The target was the lipoyl-binding domain of the dihydrolipoyllysine-residue acetyltransferase component of the pyruvate dehydrogenase complex from Cupriavidus necator.

Target sequence: TIEVKVPDIGDYDAVPVIEVHVKAGDTINAEDAVVTLESDKATMDVPSPQGGVVKEVKVKVGDNVAEGTLLLILE

Starting nanobody (VHH), numbered sequentially along the chain: QLQLVESGGGLVQAGGSLRLSCTASGSTYFMGWFRQGPGKEREFVAVIIVGRGRTYYVDSVKGRFTISRDNAKNTLYLQMNSLKSEDTAVYYCAALEKGRRGDYYWGKGTRVTVSS

A model of the two together, with the target as the first chain:
Amino acid sequence: TIEVKVPDIGDYDAVPVIEVHVKAGDTINAEDAVVTLESDKATMDVPSPQGGVVKEVKVKVGDNVAEGTLLLILE
Amino acid sequence: QLQLVESGGGLVQAGGSLRLSCTASGSTYFMGWFRQGPGKEREFVAVIIVGRGRTYYVDSVKGRFTISRDNAKNTLYLQMNSLKSEDTAVYYCAALEKGRRGDYYWGKGTRVTVSS
Repeated sequence: TIEVKVPDIGDYDAVPVIEVHVKAGDTINAEDAVVTLESDKATMDVPSPQGGVVKEVKVKVGDNVAEGTLLLILE
Repeated sequence: QLQLVESGGGLVQAGGSLRLSCTASGSTYFMGWFRQGPGKEREFVAVIIVGRGRTYYVDSVKGRFTISRDNAKNTLYLQMNSLKSEDTAVYYCAALEKGRRGDYYWGKGTRVTVSS
């Protein structure tokens, strides 16, 4: 399994998830956006580092997340 | 400390309408509504990105609920039309202050009960 986590979010301690683009069972490719985060300066898509099948999604819209927060697990 | 004060909740028949209000005591960049139904987790309802004006809604309320903001009064509104029993919940105003911290501030909630 592969863990997909929030990347470096710069000068922010945490930011909200405003959209989740994937669900368990989806097949995704590397660089596909998996979630969208919102800061006071920008909207940020988080890309998947690799392709695979989504085993489990660990976040929902409205969650406040920081660098390293687990977003999903790929099989 | 950013403070949020909600109002407008109540008992309403299915098909009816309510308008919720939330006044914030300080600057925000993200204001929205979450709700928690009986025995359920708190869920996202709608949000407005202050300044950019962008709105997002959970699918179950699209077309029925409208989020808006009066910048002069620093007040967030949720117009809820065509209410269903599944909309019964405590509705919480939520906001993020501008800056790096990213901490949510929450109101105490306002109860909406939709009867059939």

All structures and effects on binding were computed rather than measured, each outcome being a judgement drawn from a predicted interface.

The first design carried Y104T, replacing a binder tyrosine that lay against the target's Gly62 and Asn64 and hydrogen-bonded to the Gly62 backbone. The binder was now predicted to bind far less readily. It could not be placed reliably on the target, suggesting that threonine was too short to replace an important anchor. The starting sequence remained the parent.

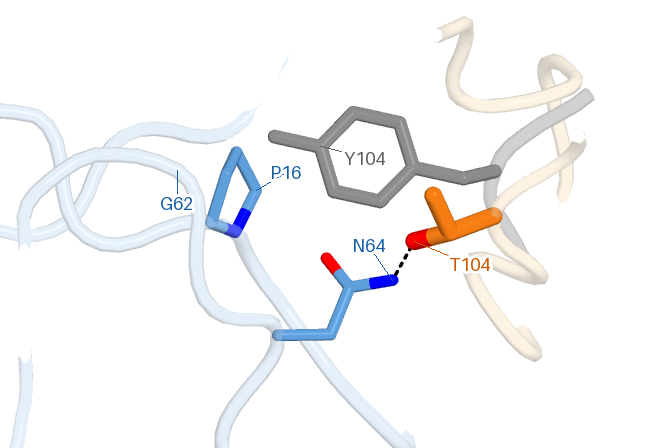
Y104T is shown with the old side chain in gray, the new one in orange, and target residues Pro16, Gly62 and Asn64 in blue. In every panel, a dashed line is a polar contact in that particular model; only those that persist from model to model count as bonds in the text.

Next, D103Y was examined, at a binder aspartate that only grazed the target's Asn64. Predicted binding was essentially unaffected, and the mutation was not kept. Tyrosine made the same marginal contact, so this side chain probably contributed little.

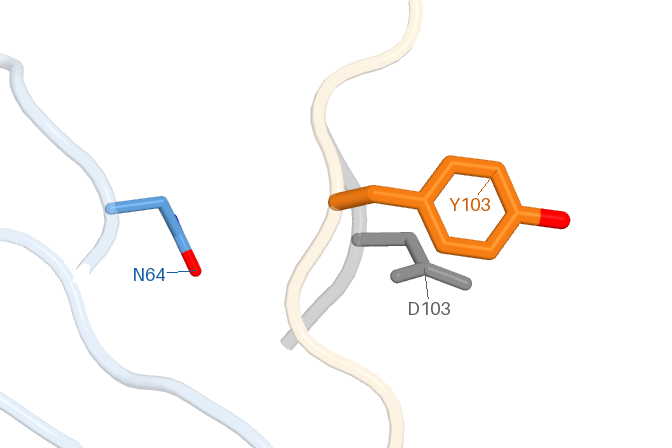
D103Y is shown with target Asn64.

K98P replaced a lysine in the binder's third hypervariable loop that scarcely reached the target's Asp40. In terms of predicted binding, it made the binder superior to the parent. Pro98 rested against Asp40, and the binder's Arg100 gained packing against target Asp13. Proline restricts the backbone and may have held the loop in a suitable shape. This design became the parent.

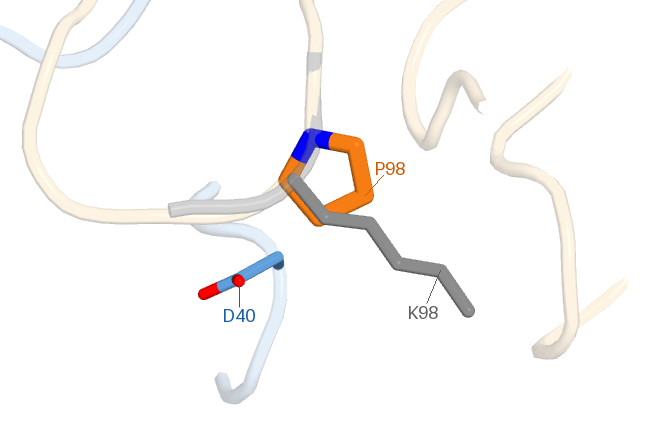
K98P is shown with target Asp40.

R101P altered the binder's Arg101, which brushed the target's Asp13 and Ala14. Relative to the parent, it gave a poorer predicted binder. Pro101 still grazed Asp13, but the neighboring Arg100 lost its backbone hydrogen bond to that residue, and binder residues Phe30 and Val47 no longer packed against target Ile18. Proline here probably distorted the backbone pairing.

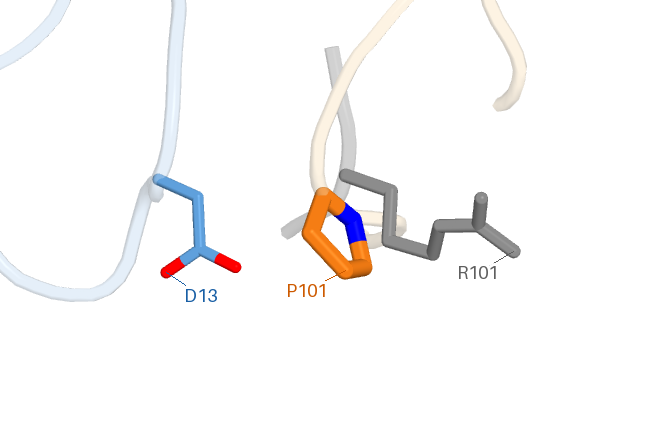
R101P is shown with target Asp13.

E97D shortened the binder's Glu97, which had no consistent contact with the target. This variant was predicted to be a much weaker binder. Asp97 likewise made no lasting contact. Although binder Arg54 gained a hydrogen bond to target Thr43, the loop lost Pro98 packing and the Gly99 hydrogen bond at target Asp40, along with Arg100 packing at target Asp13. Glutamate may therefore have supported the loop's shape.

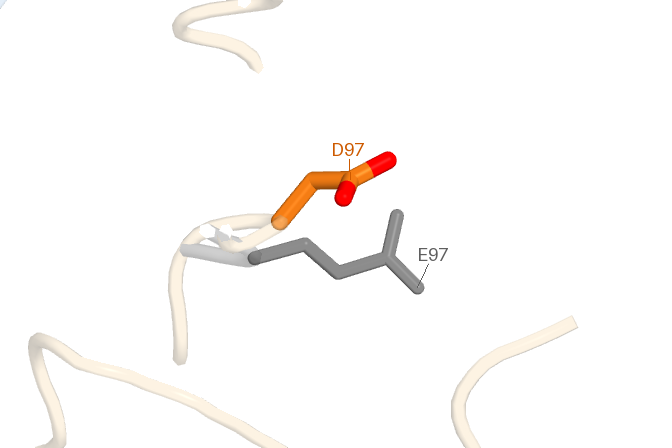
E97D is shown, with no target residue near enough to be drawn.

I49H put histidine in place of a binder isoleucine that packed against the target's Glu38. So mutated, the binder was expected to bind less strongly. His49 kept the packing and added a hydrogen bond to Glu38, but binder Arg52 lost its bond to target Ser39 and its packing against Ala42, while binder Val47 parted from target Ile18. Accommodating the ring apparently cost more than the new bond returned.

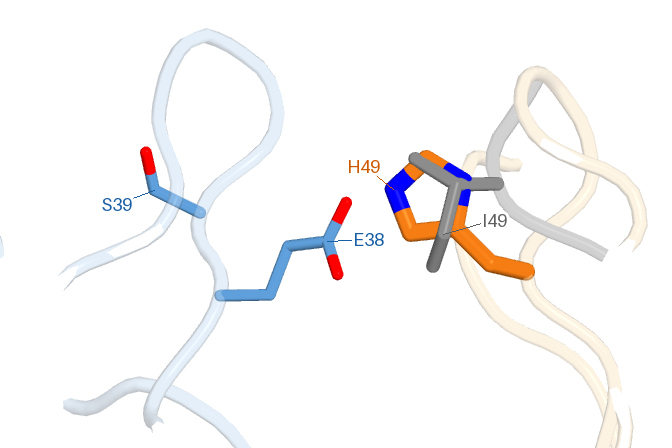
I49H is shown with target Glu38 and Ser39.

G99S added a side chain to the binder's Gly99, whose backbone hydrogen-bonded to the target's Asp40. The modelled binder now bound less readily. Ser99 lacked that bond and only skimmed target Tyr12 and Asp40, and binder Arg100 stopped packing against target Asp13. The bond may have required a backbone conformation most accessible to glycine.

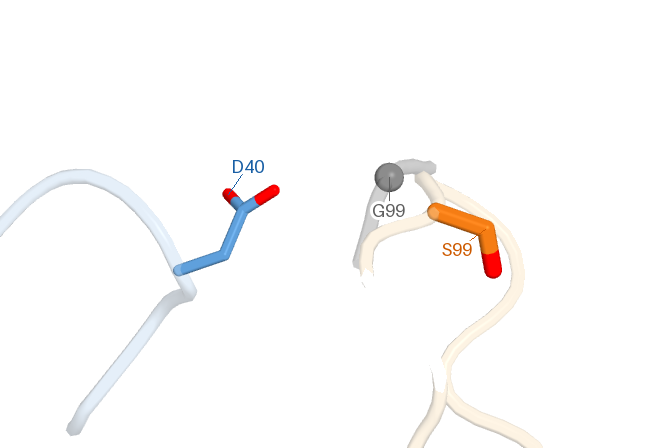
G99S is shown with target Asp40.

F30I was examined at a binder phenylalanine that lay against the target's Pro16 and Ile18. Computed binding was diminished. Ile30 contacted target Glu38 instead, suggesting that the smaller, branched side chain could not cover the hydrophobic patch as the ring had.

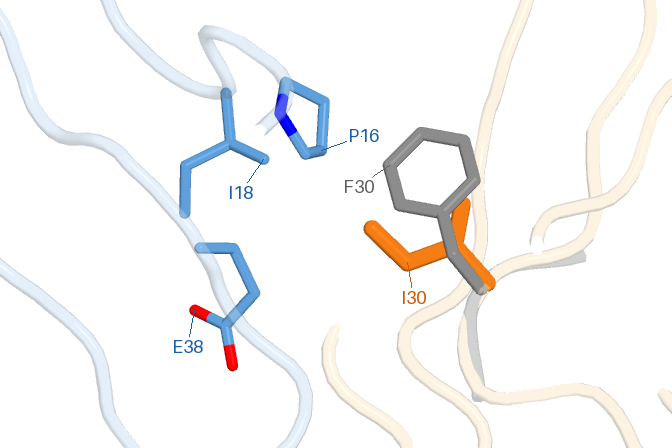
F30I is shown with target Pro16, Ile18 and Glu38.

R52M replaced a binder arginine that formed a salt bridge with the target's Glu38, hydrogen-bonded to the backbone of Ser39 and Asp40, and packed against Ala42. In predicted binding, the design was inferior to the parent. Met52 found no stable contact, presumably because it lacked the charge and hydrogen-bond donors that suited this acidic turn.

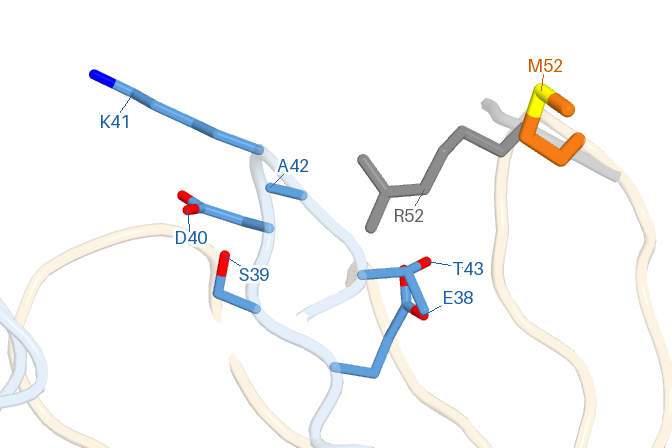
R52M is shown with target residues Glu38 through Thr43.

Y104E put an acidic residue in place of the binder tyrosine that contacted the target's Gly62 and Asn64. Relative to the parent, it gave a far poorer predicted binder. No reliable binding arrangement emerged. As with threonine, loss of the ring and its hydroxyl was a plausible cause.

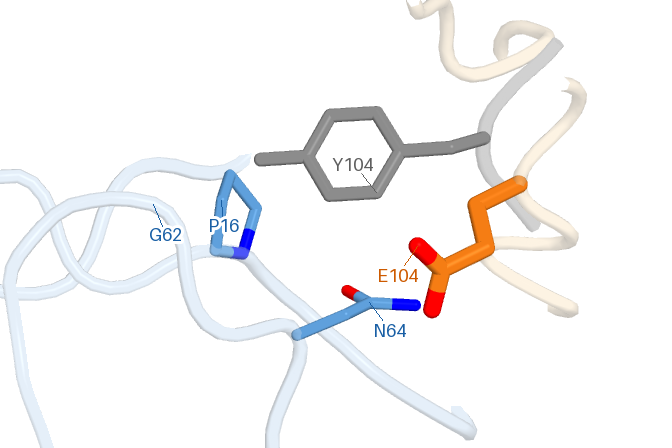
Y104E is shown with target Pro16, Gly62 and Asn64.

L96F enlarged the binder's Leu96, which sat against the target's Pro16. As a variant of the parent, it was computed to be a much weaker binder. Phe96 retained Pro16 and also reached target Asn64, while binder Tyr29 lost its hydrogen bond to the backbone of target Glu38. The rigid ring may have shifted the binder, although the contacts did not fully explain so large a loss.

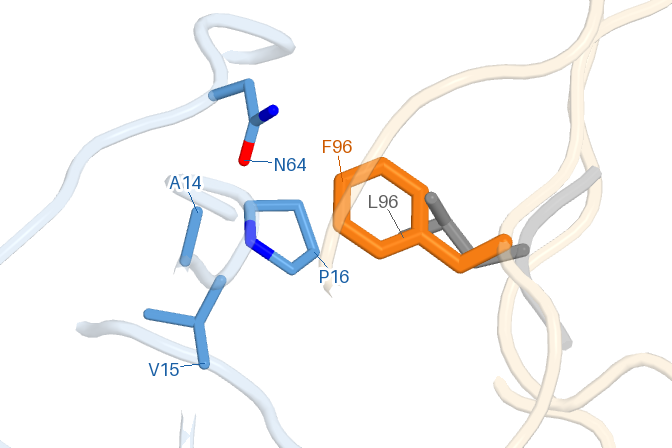
L96F is shown with target Ala14, Val15, Pro16 and Asn64.

Y104Q introduced a neutral amide where the binder's tyrosine met the target's Gly62 and Asn64. With this mutation, the binder was expected to bind far less strongly. Its position on the target was again uncertain, which suggested that charge alone had not accounted for the glutamate result.

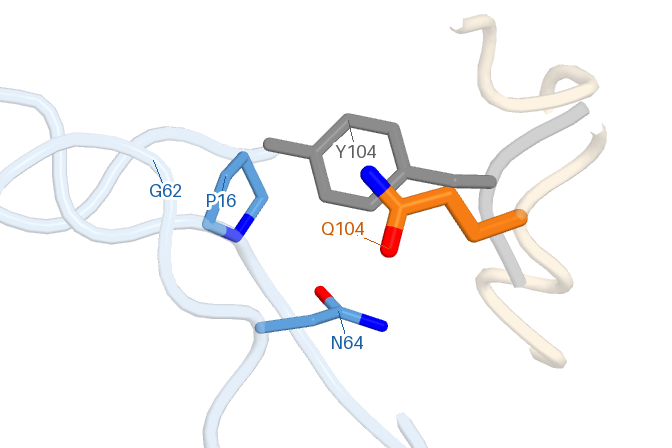
Y104Q is shown with target Pro16, Gly62 and Asn64.

L96R exchanged the binder leucine beside the target's Pro16 for a long, charged residue. The binder was predicted to bind about as before, and the parent was retained. Arg96 packed against target Val15 and Pro16 and hydrogen-bonded to Asn64 and the Ala14 backbone, while binder Phe30 lost contact with target Ile18. Flexibility may have let arginine fit better than phenylalanine, with the cost of partly burying its charge offsetting the new bonds.

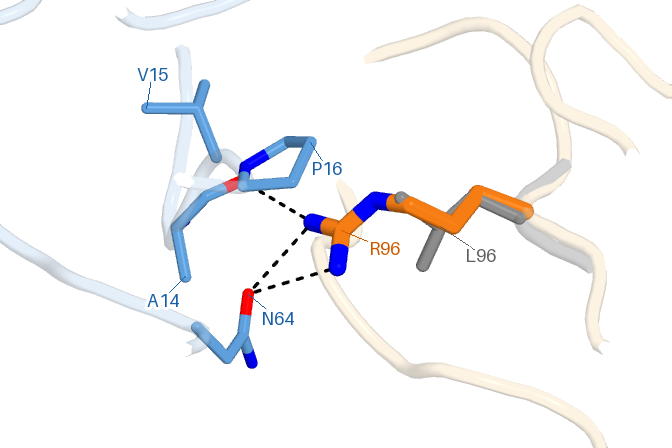
L96R is shown with target Ala14, Val15, Pro16 and Asn64.

Y104W was then examined, placing a larger aromatic residue where the binder's tyrosine engaged the target's Gly62 and Asn64. Predicted binding was greatly diminished. Trp104 preserved the Gly62 interactions and hydrogen-bonded to Asn64, but binder Tyr29 lost its bond to target Glu38, and binder Val47 and Arg100 lost packing against target Ile18 and Asp13, respectively. The site thus appeared to need tyrosine's particular size and shape.

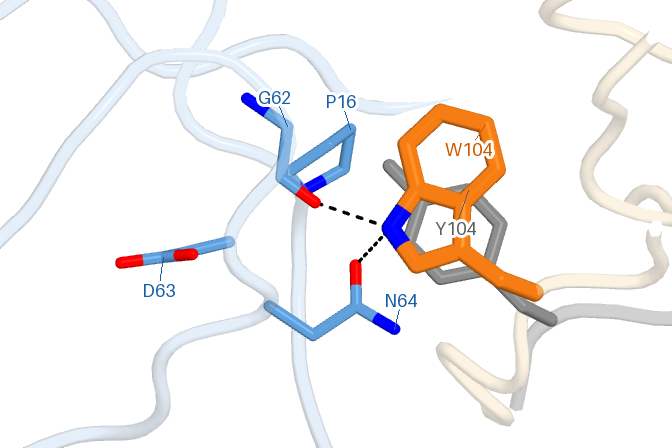
Y104W is shown with target Pro16, Gly62, Asp63 and Asn64.

P98L replaced the binder proline that rested against the target's Asp40. In terms of modelled binding, it made the binder far inferior to the parent. Leu98 still packed there, and binder Arg54 gained a hydrogen bond to target Thr43. However, binder Gly99 and Tyr29 lost their bonds to target Asp40 and Glu38, and binder Val47 left target Ile18. Proline's advantage over both lysine and leucine therefore probably lay in backbone restraint.

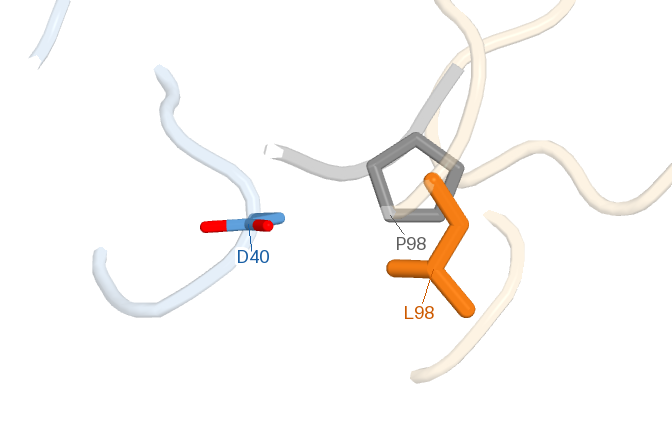
P98L is shown with target Asp40.

G99Y placed a ring on the binder glycine whose backbone bonded to the target's Asp40. Relative to the parent, the result was a poorer predicted binder. Like serine, tyrosine lost that bond and only brushed target Tyr12 and Asp40. Binder Arg100 lost its packing and salt bridge with target Asp13, and binder Tyr29 its bond to target Glu38, although binder Arg54 gained one to target Thr43. Small and large side chains alike seemed to disturb the loop here.

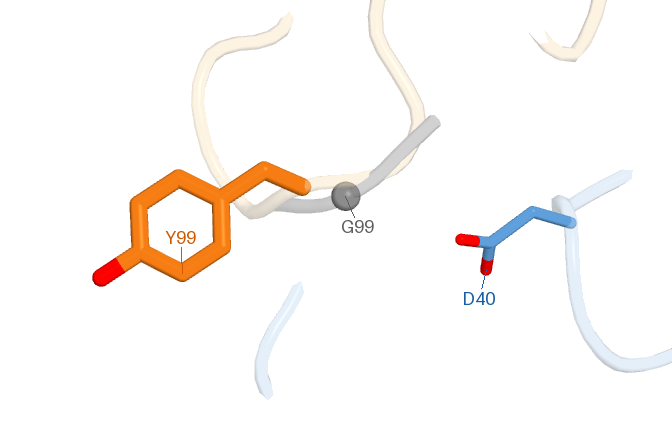
G99Y is shown with target Asp40.

R100V replaced a binder arginine that packed against the target's Asp11 and Asp13, hydrogen-bonded to their backbones and formed a salt bridge with Asp13. This variant was predicted to be about equally effective and was not adopted. Val100 packed against target Asp11 and Tyr12 and kept the backbone-to-backbone bond with Asp13, while binder Phe30 lost contact with target Ile18. The backbone pairing may have mattered more than the salt bridge.

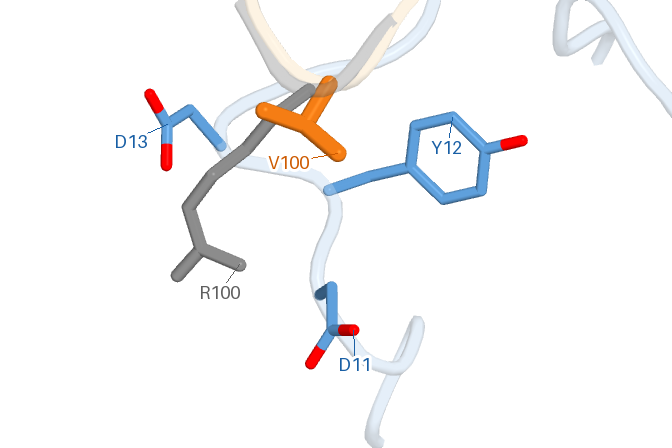
R100V is shown with target Asp11, Tyr12 and Asp13.

L96I moved the branch point of the binder side chain lying against the target's Pro16. So mutated, the binder was expected to bind more strongly, and the mutation was kept. Ile96 still packed against Pro16, and binder Arg100 lost its hydrogen bond to the backbone of target Asp11. These contacts did not explain the gain, though branching nearer the backbone may have steadied the base of the loop.

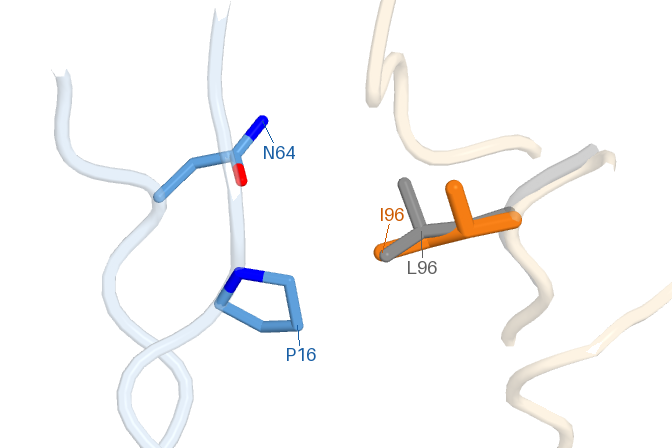
L96I is shown with target Pro16 and Asn64.

The best design overall was L96I/K98P, which was predicted to bind far better than the starting nanobody, with an interface modelled at moderate confidence.

Final sequence: QLQLVESGGGLVQAGGSLRLSCTASGSTYFMGWFRQGPGKEREFVAVIIVGRGRTYYVDSVKGRFTISRDNAKNTLYLQMNSLKSEDTAVYYCAAIEPGRRGDYYWGKGTRVTVSS

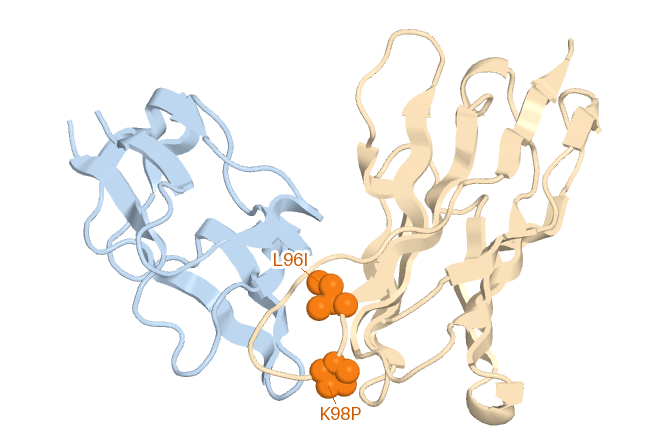
The final complex is shown with the target in pale blue, the binder in pale orange and the side chains of L96I/K98P as orange spheres.

Taken together, the predictions favored a binder with Tyr104 against the target's Gly62 and Asn64, and with the charged, hydrogen-bonding Arg52 at the target's acidic turn from Glu38 to Asp40, supported by the nonpolar Ile49. The target's hydrophobic Pro16 was best covered by the binder's aromatic Phe30 and compact, branched Ile96. Binder residues Tyr29, Phe34, Phe44, Val47, Tyr56 and Gly102 also lined the interface but were not varied. In the binder's loop, the preferred arrangement was Glu97, a restraining Pro98 and a Gly99 able to bond to target Asp40. Position 100 accepted arginine or valine with its backbone paired to target Asp13, and position 103 accepted aspartate or tyrosine. The predictions disfavored every tested replacement of Tyr104 or Gly99, phenylalanine at 96, aspartate at 97, leucine at 98, proline at 101, and new contacts gained at the expense of established ones.